User: Which surface of this Halobacteria DUF3194 domain-containing protein does my nanobody cover?

Target: MTSDTDADADVGSETDEPSDETVVQTASDAAEGLIFSRYKQSEVRDYDVTITFEDGVLEVDVYLNAPDEEDGPDPERVADDAALAARQAVDELFADGQ

Starting nanobody: QLQLVETGGGLVKPGGSLRLSCVVSGFFSKGFPFAWVRQAPGKELEWVSSIFQILGDTYYEDSVKGRFTISTDNAKNTLYLQMSSLKPEDTAVYYCARRVGPGFGFGYWGQGTQVTVSS

Modelled complex:
């Protein structure tokens, strides 16, 4: 049985499922990535990304206080887009499995 | 764990074309912005183009608009930059990147690929 360890390299008790911590970090990183693709750090007055992942249900709440100037991004739209980015990243995390 | 590797650079004459590739090993997600950034000799890093797939948005620095096209192939976990009408001022090391966090903070970058536009 020369290959049992390779064939039985069963790290798969976790089988590609991300941990809750990975889910939360992935969602948070994606939301922040979107916010700061639209605003410089110095332009954001305040923000908060709250992620809840319980019983397989992801909830994302993005608060953003940033300038709403006619020649700049719309902060309400940016917050909505950030929440979307977070949900998409988590959906893909579970689908990737790798 | 996330790794980005750029290829496709080289020497090209003005007016020529190149297609840069960035293969992403690890988690490739439509939920993160991906970008091309370049650094010309003796200059600071300059953002070139970004793509945010979930919204279908692409963005370009003014001097490359109309000449460069950013795209992805999600089946191959690959980001592309199609460059045409190349000019000597496009000479630089080109990097692909995934942005995370505020500002120029924590992010993932490749090692870069050299593009040289010269007669």
């Amino acid at each position: 049985m020369t290959s049992d360890t390779d064939a039985d390299a069963d790290v798969g008790s976790e089988t590609d499922e991300p941990s809750d911590e990975t889910v939360v970090q992935t969602a948070s990183d994606a939301a922040e990535g979107l916010i700061f693709s639209r605003y410089k750090q110095s332009e954001v007055r305040d923000y908060d990304v709250t992620i809840t992942f319980e019983d397989g249900v992801l909830e994302v709440d993005v608060y953003l206080n940033a300038p709403d100037e006619e020649d700049g991004p719309d902060p309400e739209r940016v917050a909505d887009d950030a929440a979307l980015a977070a949900r998409q990243a988590v959906d893909e995390l579970f689908a990737d499995g790798q | 764990q996330l790794q980005l590797v750029e290829t496709g650079g080289g020497l090209v004459k003005p007016g020529g074309s190149l297609r840069l590739s960035c293969v992403v090993s690890g988690f490739f997600s439509k939920g993160f912005p991906f970008a091309w950034v370049r650094q010309a000799p003796g200059k600071e890093l300059e953002w070139v183009s970004s793509i945010f797939q979930i919204l279908g948005d692409t963005y370009y620095e003014d001097s490359v608009k109309g000449r460069f096209t950013i795209s992805t192939d999600n089946a191959k976990n690959t980001l592309y930059l199609q460059m045409s009408s190349l000019k000597p001022e496009d000479t630089a090391v080109y990097y692909c990147a995934r942005r995370v966090g505020p500002g120029f903070g924590f992010g993932y970058w490749g090692q870069g690929t050299q593009v040289t536009v010269s007669s």

Model: It covers a largely helical face, around target residues 29–41 and 81–96, where alanines, leucines and a glycine lie among charged side chains. Numbering is sequential along each chain, with no antibody scheme. Every structure and binding outcome here is computed, with no measured affinity behind it. Mutations always belong to the binder, and their contact partners to the target.

User: In CDR2, Phe52 rests against target Leu34 and Ala85. What does Phe52His do?

Model: Predicted binding is weaker, and no reliable pose emerges. In these surroundings, the more polar histidine may cover that hydrophobic patch less well.

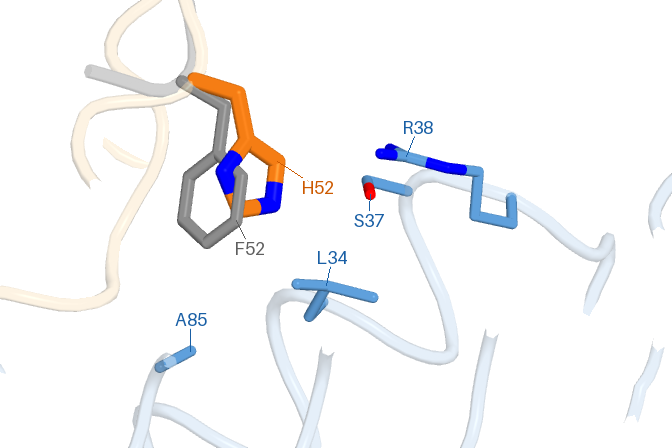
Phe52His overlaid on the earlier pose, with the old side chain gray, the new one orange, and target Leu34 and Ala85 blue. Dashes in these pictures mark polar contacts in a single prediction; only those that persist from model to model count as bonds in the text.

User: Lys30 in CDR1 touches target Glu92 and makes a backbone hydrogen bond with it. What about Lys30Asn?

Model: Predicted affinity decreases, leaving the placement uncertain. Lysine's length and positive charge probably suit the glutamate better.

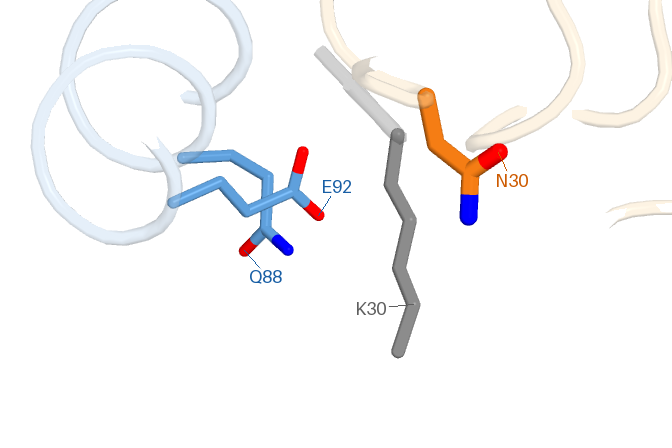
Lys30Asn near target Gln88 and Glu92.

User: Consider Phe27Tyr, Phe52Met, Arg99Ser and Pro102Ala. Phe27 in CDR1 meets target Glu92, Leu93 and Asp96, and Phe52 meets Leu34 and Ala85. In CDR3, Arg99 and Pro102 share Phe36, with Pro102 also reaching Gln41.

Model: Together they weaken predicted binding. Without a dependable pose, I cannot single out a cause.

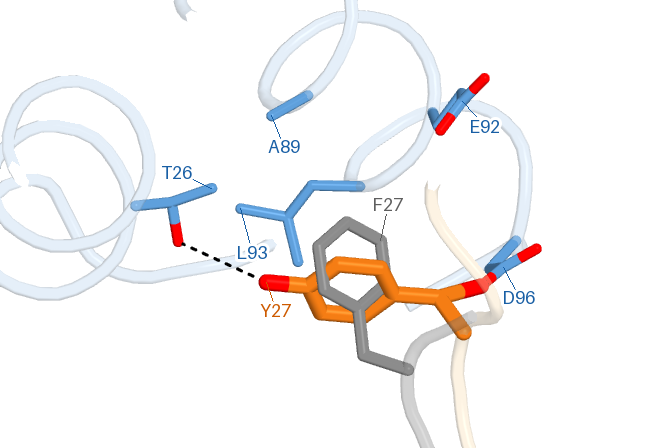
Phe27Tyr beside target Glu92, Leu93 and Asp96.

User: And Phe32His, where the CDR1 ring lies against target Asp29, Ala30 and Ala89?

Model: Predicted binding is weaker than for the starting design, which remains the best design so far. The pose is unresolved, but the two alanines plausibly prefer a nonpolar neighbor.

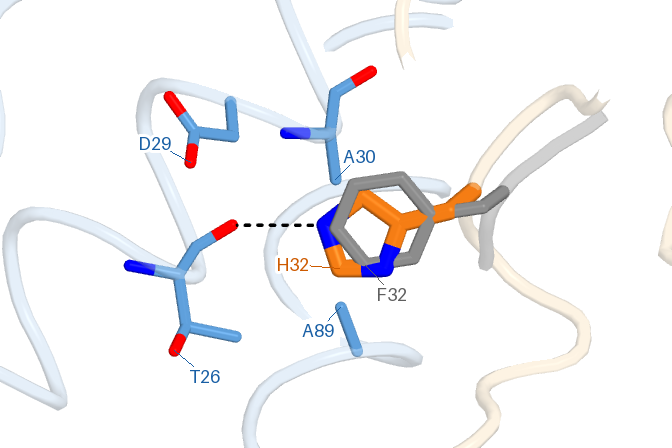
Phe32His with target Asp29, Ala30 and Ala89.

User: Arg99 touches target Phe36 and hydrogen-bonds to its backbone. How does Arg99Phe fare?

Model: Predicted affinity increases, so this mutation is carried forward. Phe99 settles against target Gly33 and Ser37, while binder Pro33 gains contact with Leu34. Glycine leaves the helix surface exposed, which likely suits a flat ring.

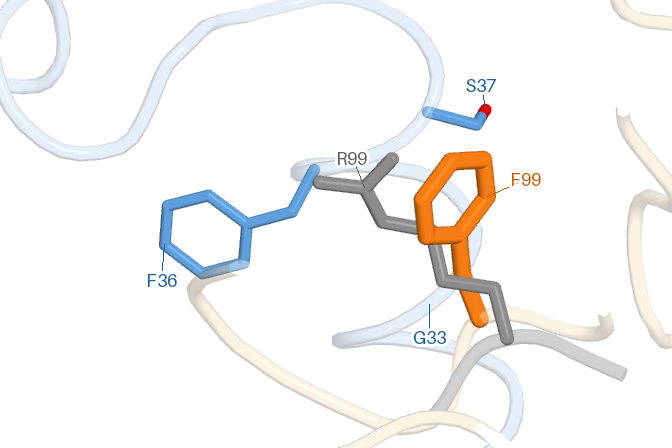
Arg99Phe by target Gly33, Phe36 and Ser37.

User: Binder Pro33 in CDR1 now touches target Gly33, Leu34 and Ser37. What happens with Pro33Leu?

Model: Predicted binding weakens, and the variant has no trustworthy pose. With these neighbors, the loop may not accommodate leucine.

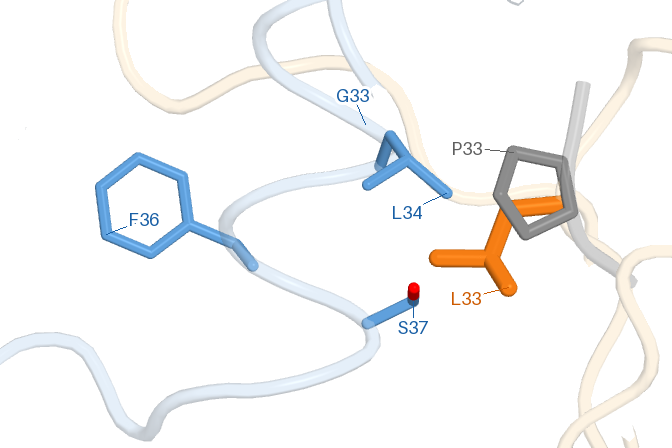
Pro33Leu overlaid on the earlier pose, near target Gly33, Leu34 and Ser37.

User: What about Pro102Asp, replacing the proline against target Phe36 and Gln41?

Model: Predicted affinity is essentially unchanged, and proline stays. Aspartate makes no lasting target contact, suggesting that the proline's contacts contribute little.

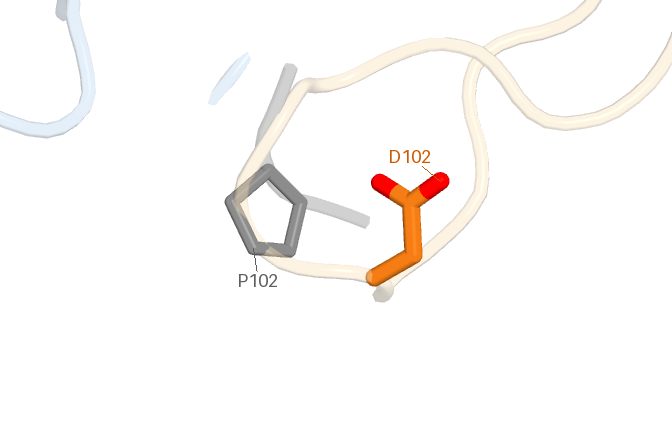
Pro102Asp with the old binder overlaid on the new pose, and no target residue close enough to draw.

User: Suppose we combine Ser50Gly and Ile54His in CDR2 with Val100Ile and Gly101Tyr in CDR3. Ser50 grazes target Ser37, Ile54 meets Leu84 and Gln88, Val100 meets Asp29, and Gly101 skims Glu32, Gly33 and Phe36.

Model: Predicted binding is much weaker, with no convincing placement. Tyrosine might crowd the helix where glycine fits, though this variant does not isolate it.

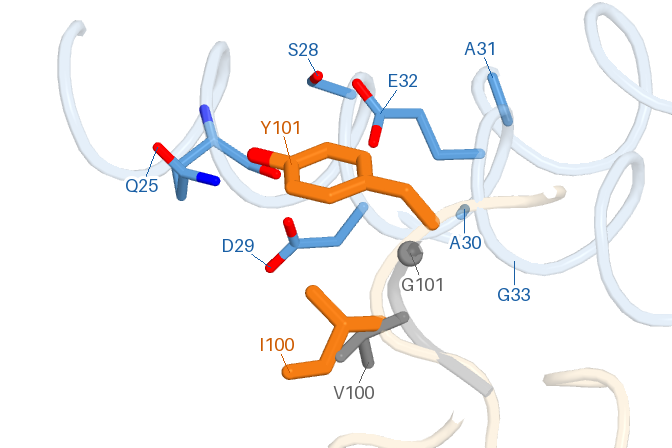
Gly101Tyr and Val100Ile overlaid on the earlier pose, near target Asp29, Glu32 and Gly33.

User: How about Gly31Tyr, Phe52His, Ile54Phe and Pro102Gly? Gly31 in CDR1 only brushes target Ala30, Ala85, Gln88, Ala89 and Glu92. Phe52 contacts Leu34 and Ala85, Ile54 contacts Leu84 and Gln88, and Pro102 contacts Phe36 and Gln41.

Model: Predicted binding is stronger, and all four join the best design so far. Tyr31 covers target Ala85, Gln88, Ala89 and Glu92. His52 meets Leu34 and Ser37, Phe54 meets Leu34, and Gly102 forms a backbone hydrogen bond with Glu32.

Elsewhere, binder Leu55 gains Leu34 and Arg38, and Tyr59 hydrogen-bonds to Ser37's backbone. Lys30 loses its Glu92 bond, Phe32 loses Ala89, and Pro33 loses Leu34. Filling the space at position 31 may help, but no mutation earns sole credit. Notably, Phe52His, unfavorable alone, is tolerated in this company.

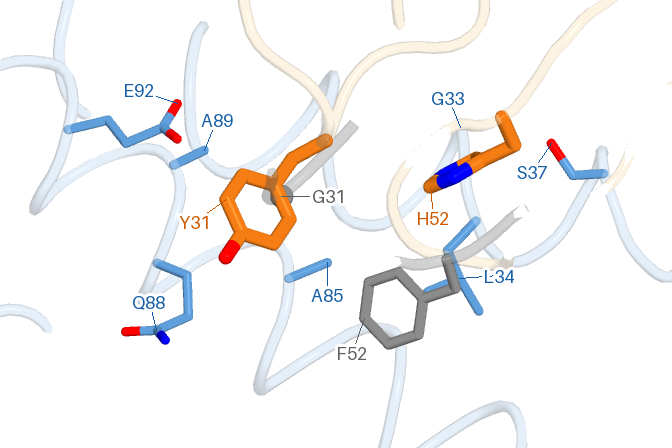
Gly31Tyr and Phe52His with target Leu34, Ser37, Ala85, Gln88, Ala89 and Glu92.

User: Take His52Leu, Leu55Ile, Thr58Ala and Gly102Pro. His52, Leu55 and Gly102 make the contacts you just described, while Thr58 in CDR2 has no stable partner.

Model: Predicted affinity decreases. Leu52 keeps only target Leu34, Ile55 keeps only Arg38, and Pro102 trades the Glu32 bond for Phe36 and Gln41. Binder Asp57 loses its salt bridge to Arg38, Tyr59 its Ser37 bond, and Phe99 a contact with Glu32. The lost polar interactions may together explain the decline.

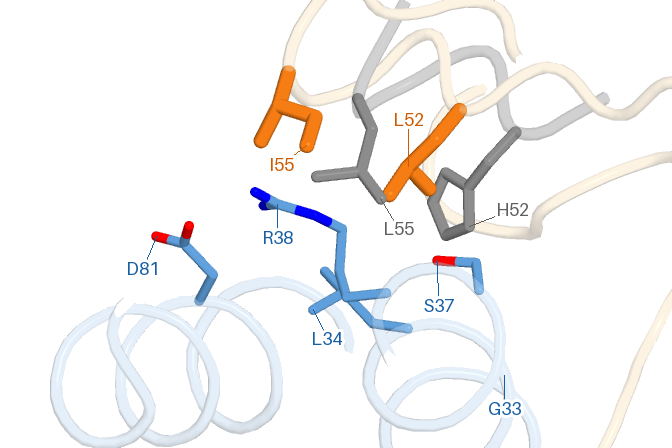
Leu55Ile and His52Leu near target Leu34, Ser37 and Arg38.

User: What of Phe27His, Phe32Val, His52Phe and Phe99Leu? Phe27 currently touches target Thr26, Glu92, Leu93 and Asp96; Phe32 touches Thr26, Asp29 and Ala30; His52 touches Leu34 and Ser37; and Phe99 touches Glu32, Gly33 and Phe36.

Model: Predicted affinity decreases sharply, and no clear pose remains. Replacing three phenylalanines probably removes too much packing, although their separate shares are unknown.

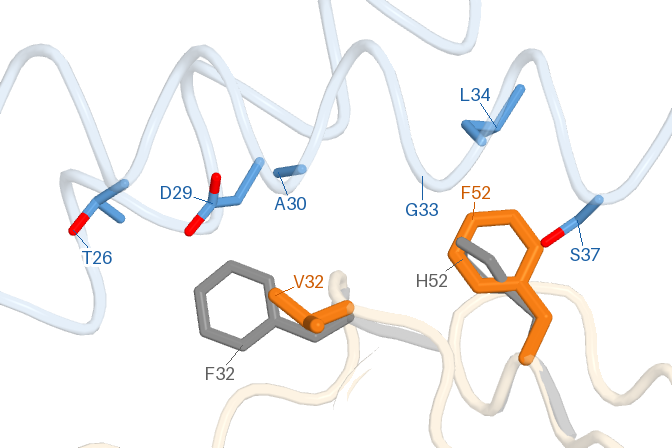
His52Phe and Phe32Val overlaid on the earlier pose, by target Asp29, Ala30, Leu34 and Ser37.

User: Binder Pro33 now contacts only target Gly33. What does Pro33Leu do in this background?

Model: Predicted binding is much stronger, making this the best design so far. Leu33 spans target Gly33 and Ser37. Binder His52 gains Gly33 and Phe54 gains Asp81, while Leu55 leaves Leu34 and Arg38. The four mutations adopted together may have made room for leucine, so a substitution's value can reverse with its surroundings.

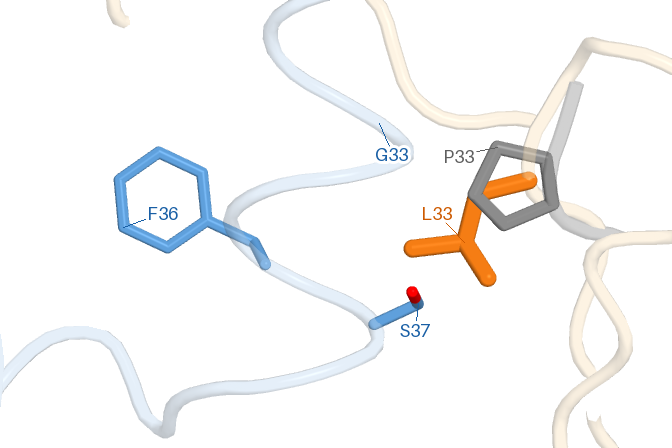
Pro33Leu beside target Gly33, Phe36 and Ser37.

User: Phe54 lies across target Leu34, Asp81, Leu84 and Ala85. How does Phe54Arg compare?

Model: There is a large decrease in predicted affinity. Arginine finds no lasting partner, even with Asp81 nearby, and binder His52 loses Gly33. This patch appears to favor hydrophobic coverage over charge pairing.

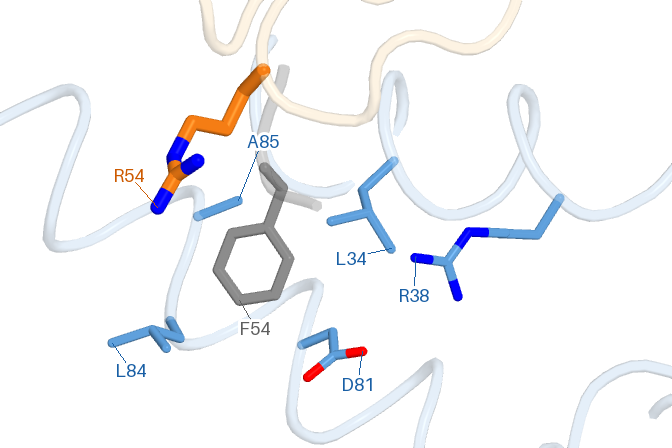
Phe54Arg with target Leu34, Asp81, Leu84 and Ala85.

User: Tyr31 covers target Ala85, Gln88, Ala89 and Glu92. What follows from Tyr31Gly?

Model: Predicted binding is far weaker, and the pose becomes uncertain. This isolated reversal supports a substantial role for tyrosine, probably filling the space above the alanines.

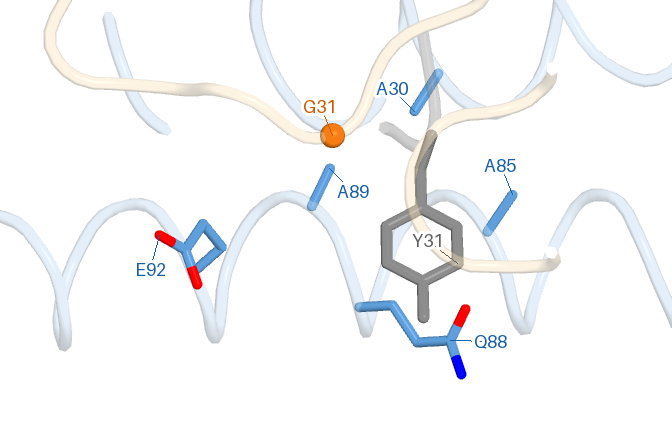
Tyr31Gly near target Ala85, Gln88, Ala89 and Glu92.

User: And Tyr31Arg, at that same patch?

Model: Again, predicted affinity decreases steeply, without a reliable pose. Length and a possible attraction to target Glu92 seem unable to replace the ring.

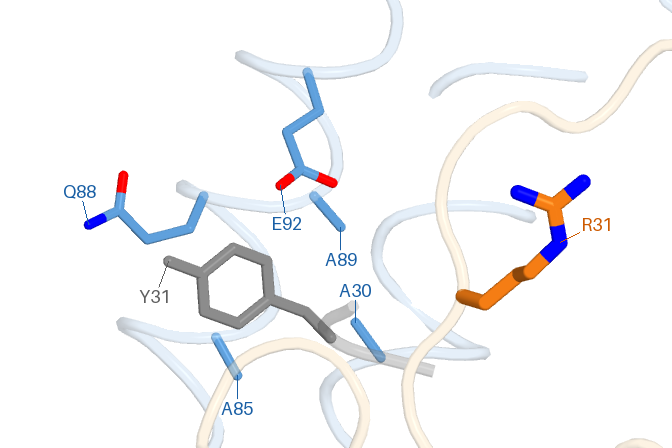
Tyr31Arg overlaid on the earlier pose, by target Ala85, Ala89 and Glu92.

User: Phe99 rests on target Glu32, Gly33 and Phe36. What does Phe99Ile change?

Model: It makes predicted binding much weaker. Ile99 holds no stable contact, and the nanobody shifts: Phe54 loses target Leu34, Asp81 and Leu84, while Leu33 gains Phe36 and Leu55 regains Leu34 and Arg38. The flat ring may anchor the pose in a way branched isoleucine cannot.

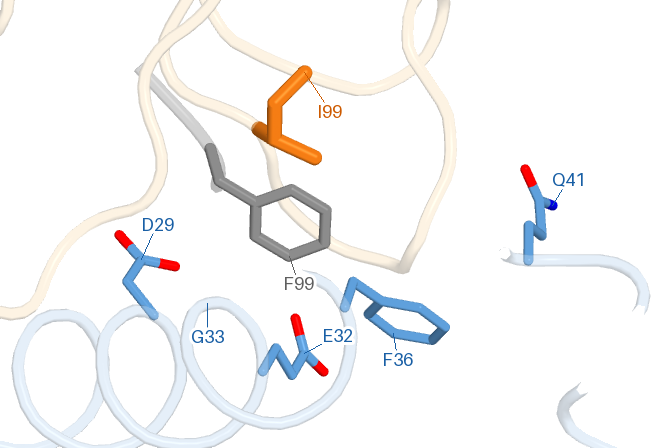
Phe99Ile beside target Glu32, Gly33 and Phe36.

User: Tyr108 in CDR3 has no persistent target contact. What about Tyr108Lys?

Model: Predicted affinity decreases greatly. Lysine also lacks a stable partner, yet binder Phe27 loses target Glu92 and Asp96, and Phe54 loses Leu34. Direct contacts do not explain this; tyrosine may support the loops' shape.

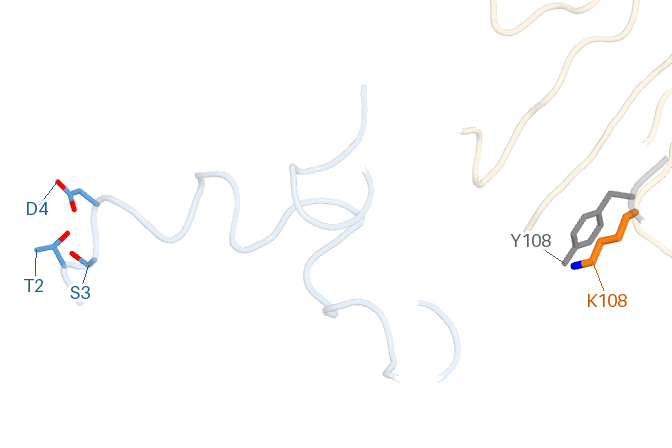
Tyr108Lys with target Thr2, Ser3 and Asp4.

User: Gly101 makes a backbone hydrogen bond with target Asp29. How does Gly101Asp fare?

Model: Predicted binding is far weaker, with the placement unresolved. A side chain may crowd this close approach, and a negative one could also repel target Asp29 and Glu32.

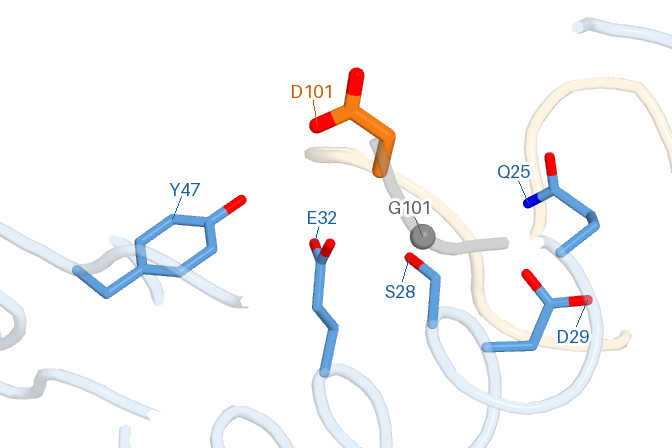
Gly101Asp overlaid on the earlier pose, near target Asp29 and Glu32.

User: Which design is best overall?

Model: The variant carrying Gly31Tyr, Pro33Leu, Phe52His, Ile54Phe, Arg99Phe and Pro102Gly, whose predicted binding is much stronger than the starting nanobody's and whose interface is confidently modelled.

Final nanobody: QLQLVETGGGLVKPGGSLRLSCVVSGFFSKYFLFAWVRQAPGKELEWVSSIHQFLGDTYYEDSVKGRFTISTDNAKNTLYLQMSSLKPEDTAVYYCARFVGGGFGFGYWGQGTQVTVSS

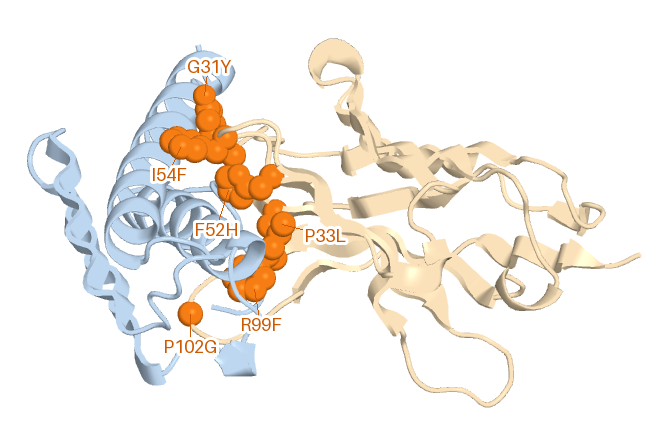
The final complex, with the target pale blue, the binder pale orange, and side chains that differ from the start as orange spheres.

User: What does this target want from a binder?

Model: The predictions favor aromatic rings over the helices' small and hydrophobic residues: binder Tyr31 over target Ala85 and Ala89, Phe54 on Leu34 and Leu84, Phe99 over Gly33, Phe32 on Ala30, and Phe27 by Leu93. Binder Leu33 and His52 cover the center, but depend on their surroundings.

Polar contacts complete the modelled interface. Binder Asp57 and Arg98 form salt bridges with target Arg38 and Asp29, respectively, while Ser29 hydrogen-bonds to Glu92 and Tyr59 to Ser37's backbone. Binder Gly101 and Gly102 make backbone hydrogen bonds with Asp29 and Glu32.

The predictions disfavor arginine at binder positions 31 and 54, glycine at 31, histidine at 32, isoleucine at 99 and aspartate at 101. They also favor keeping Tyr108, even though it makes no lasting contact with the target.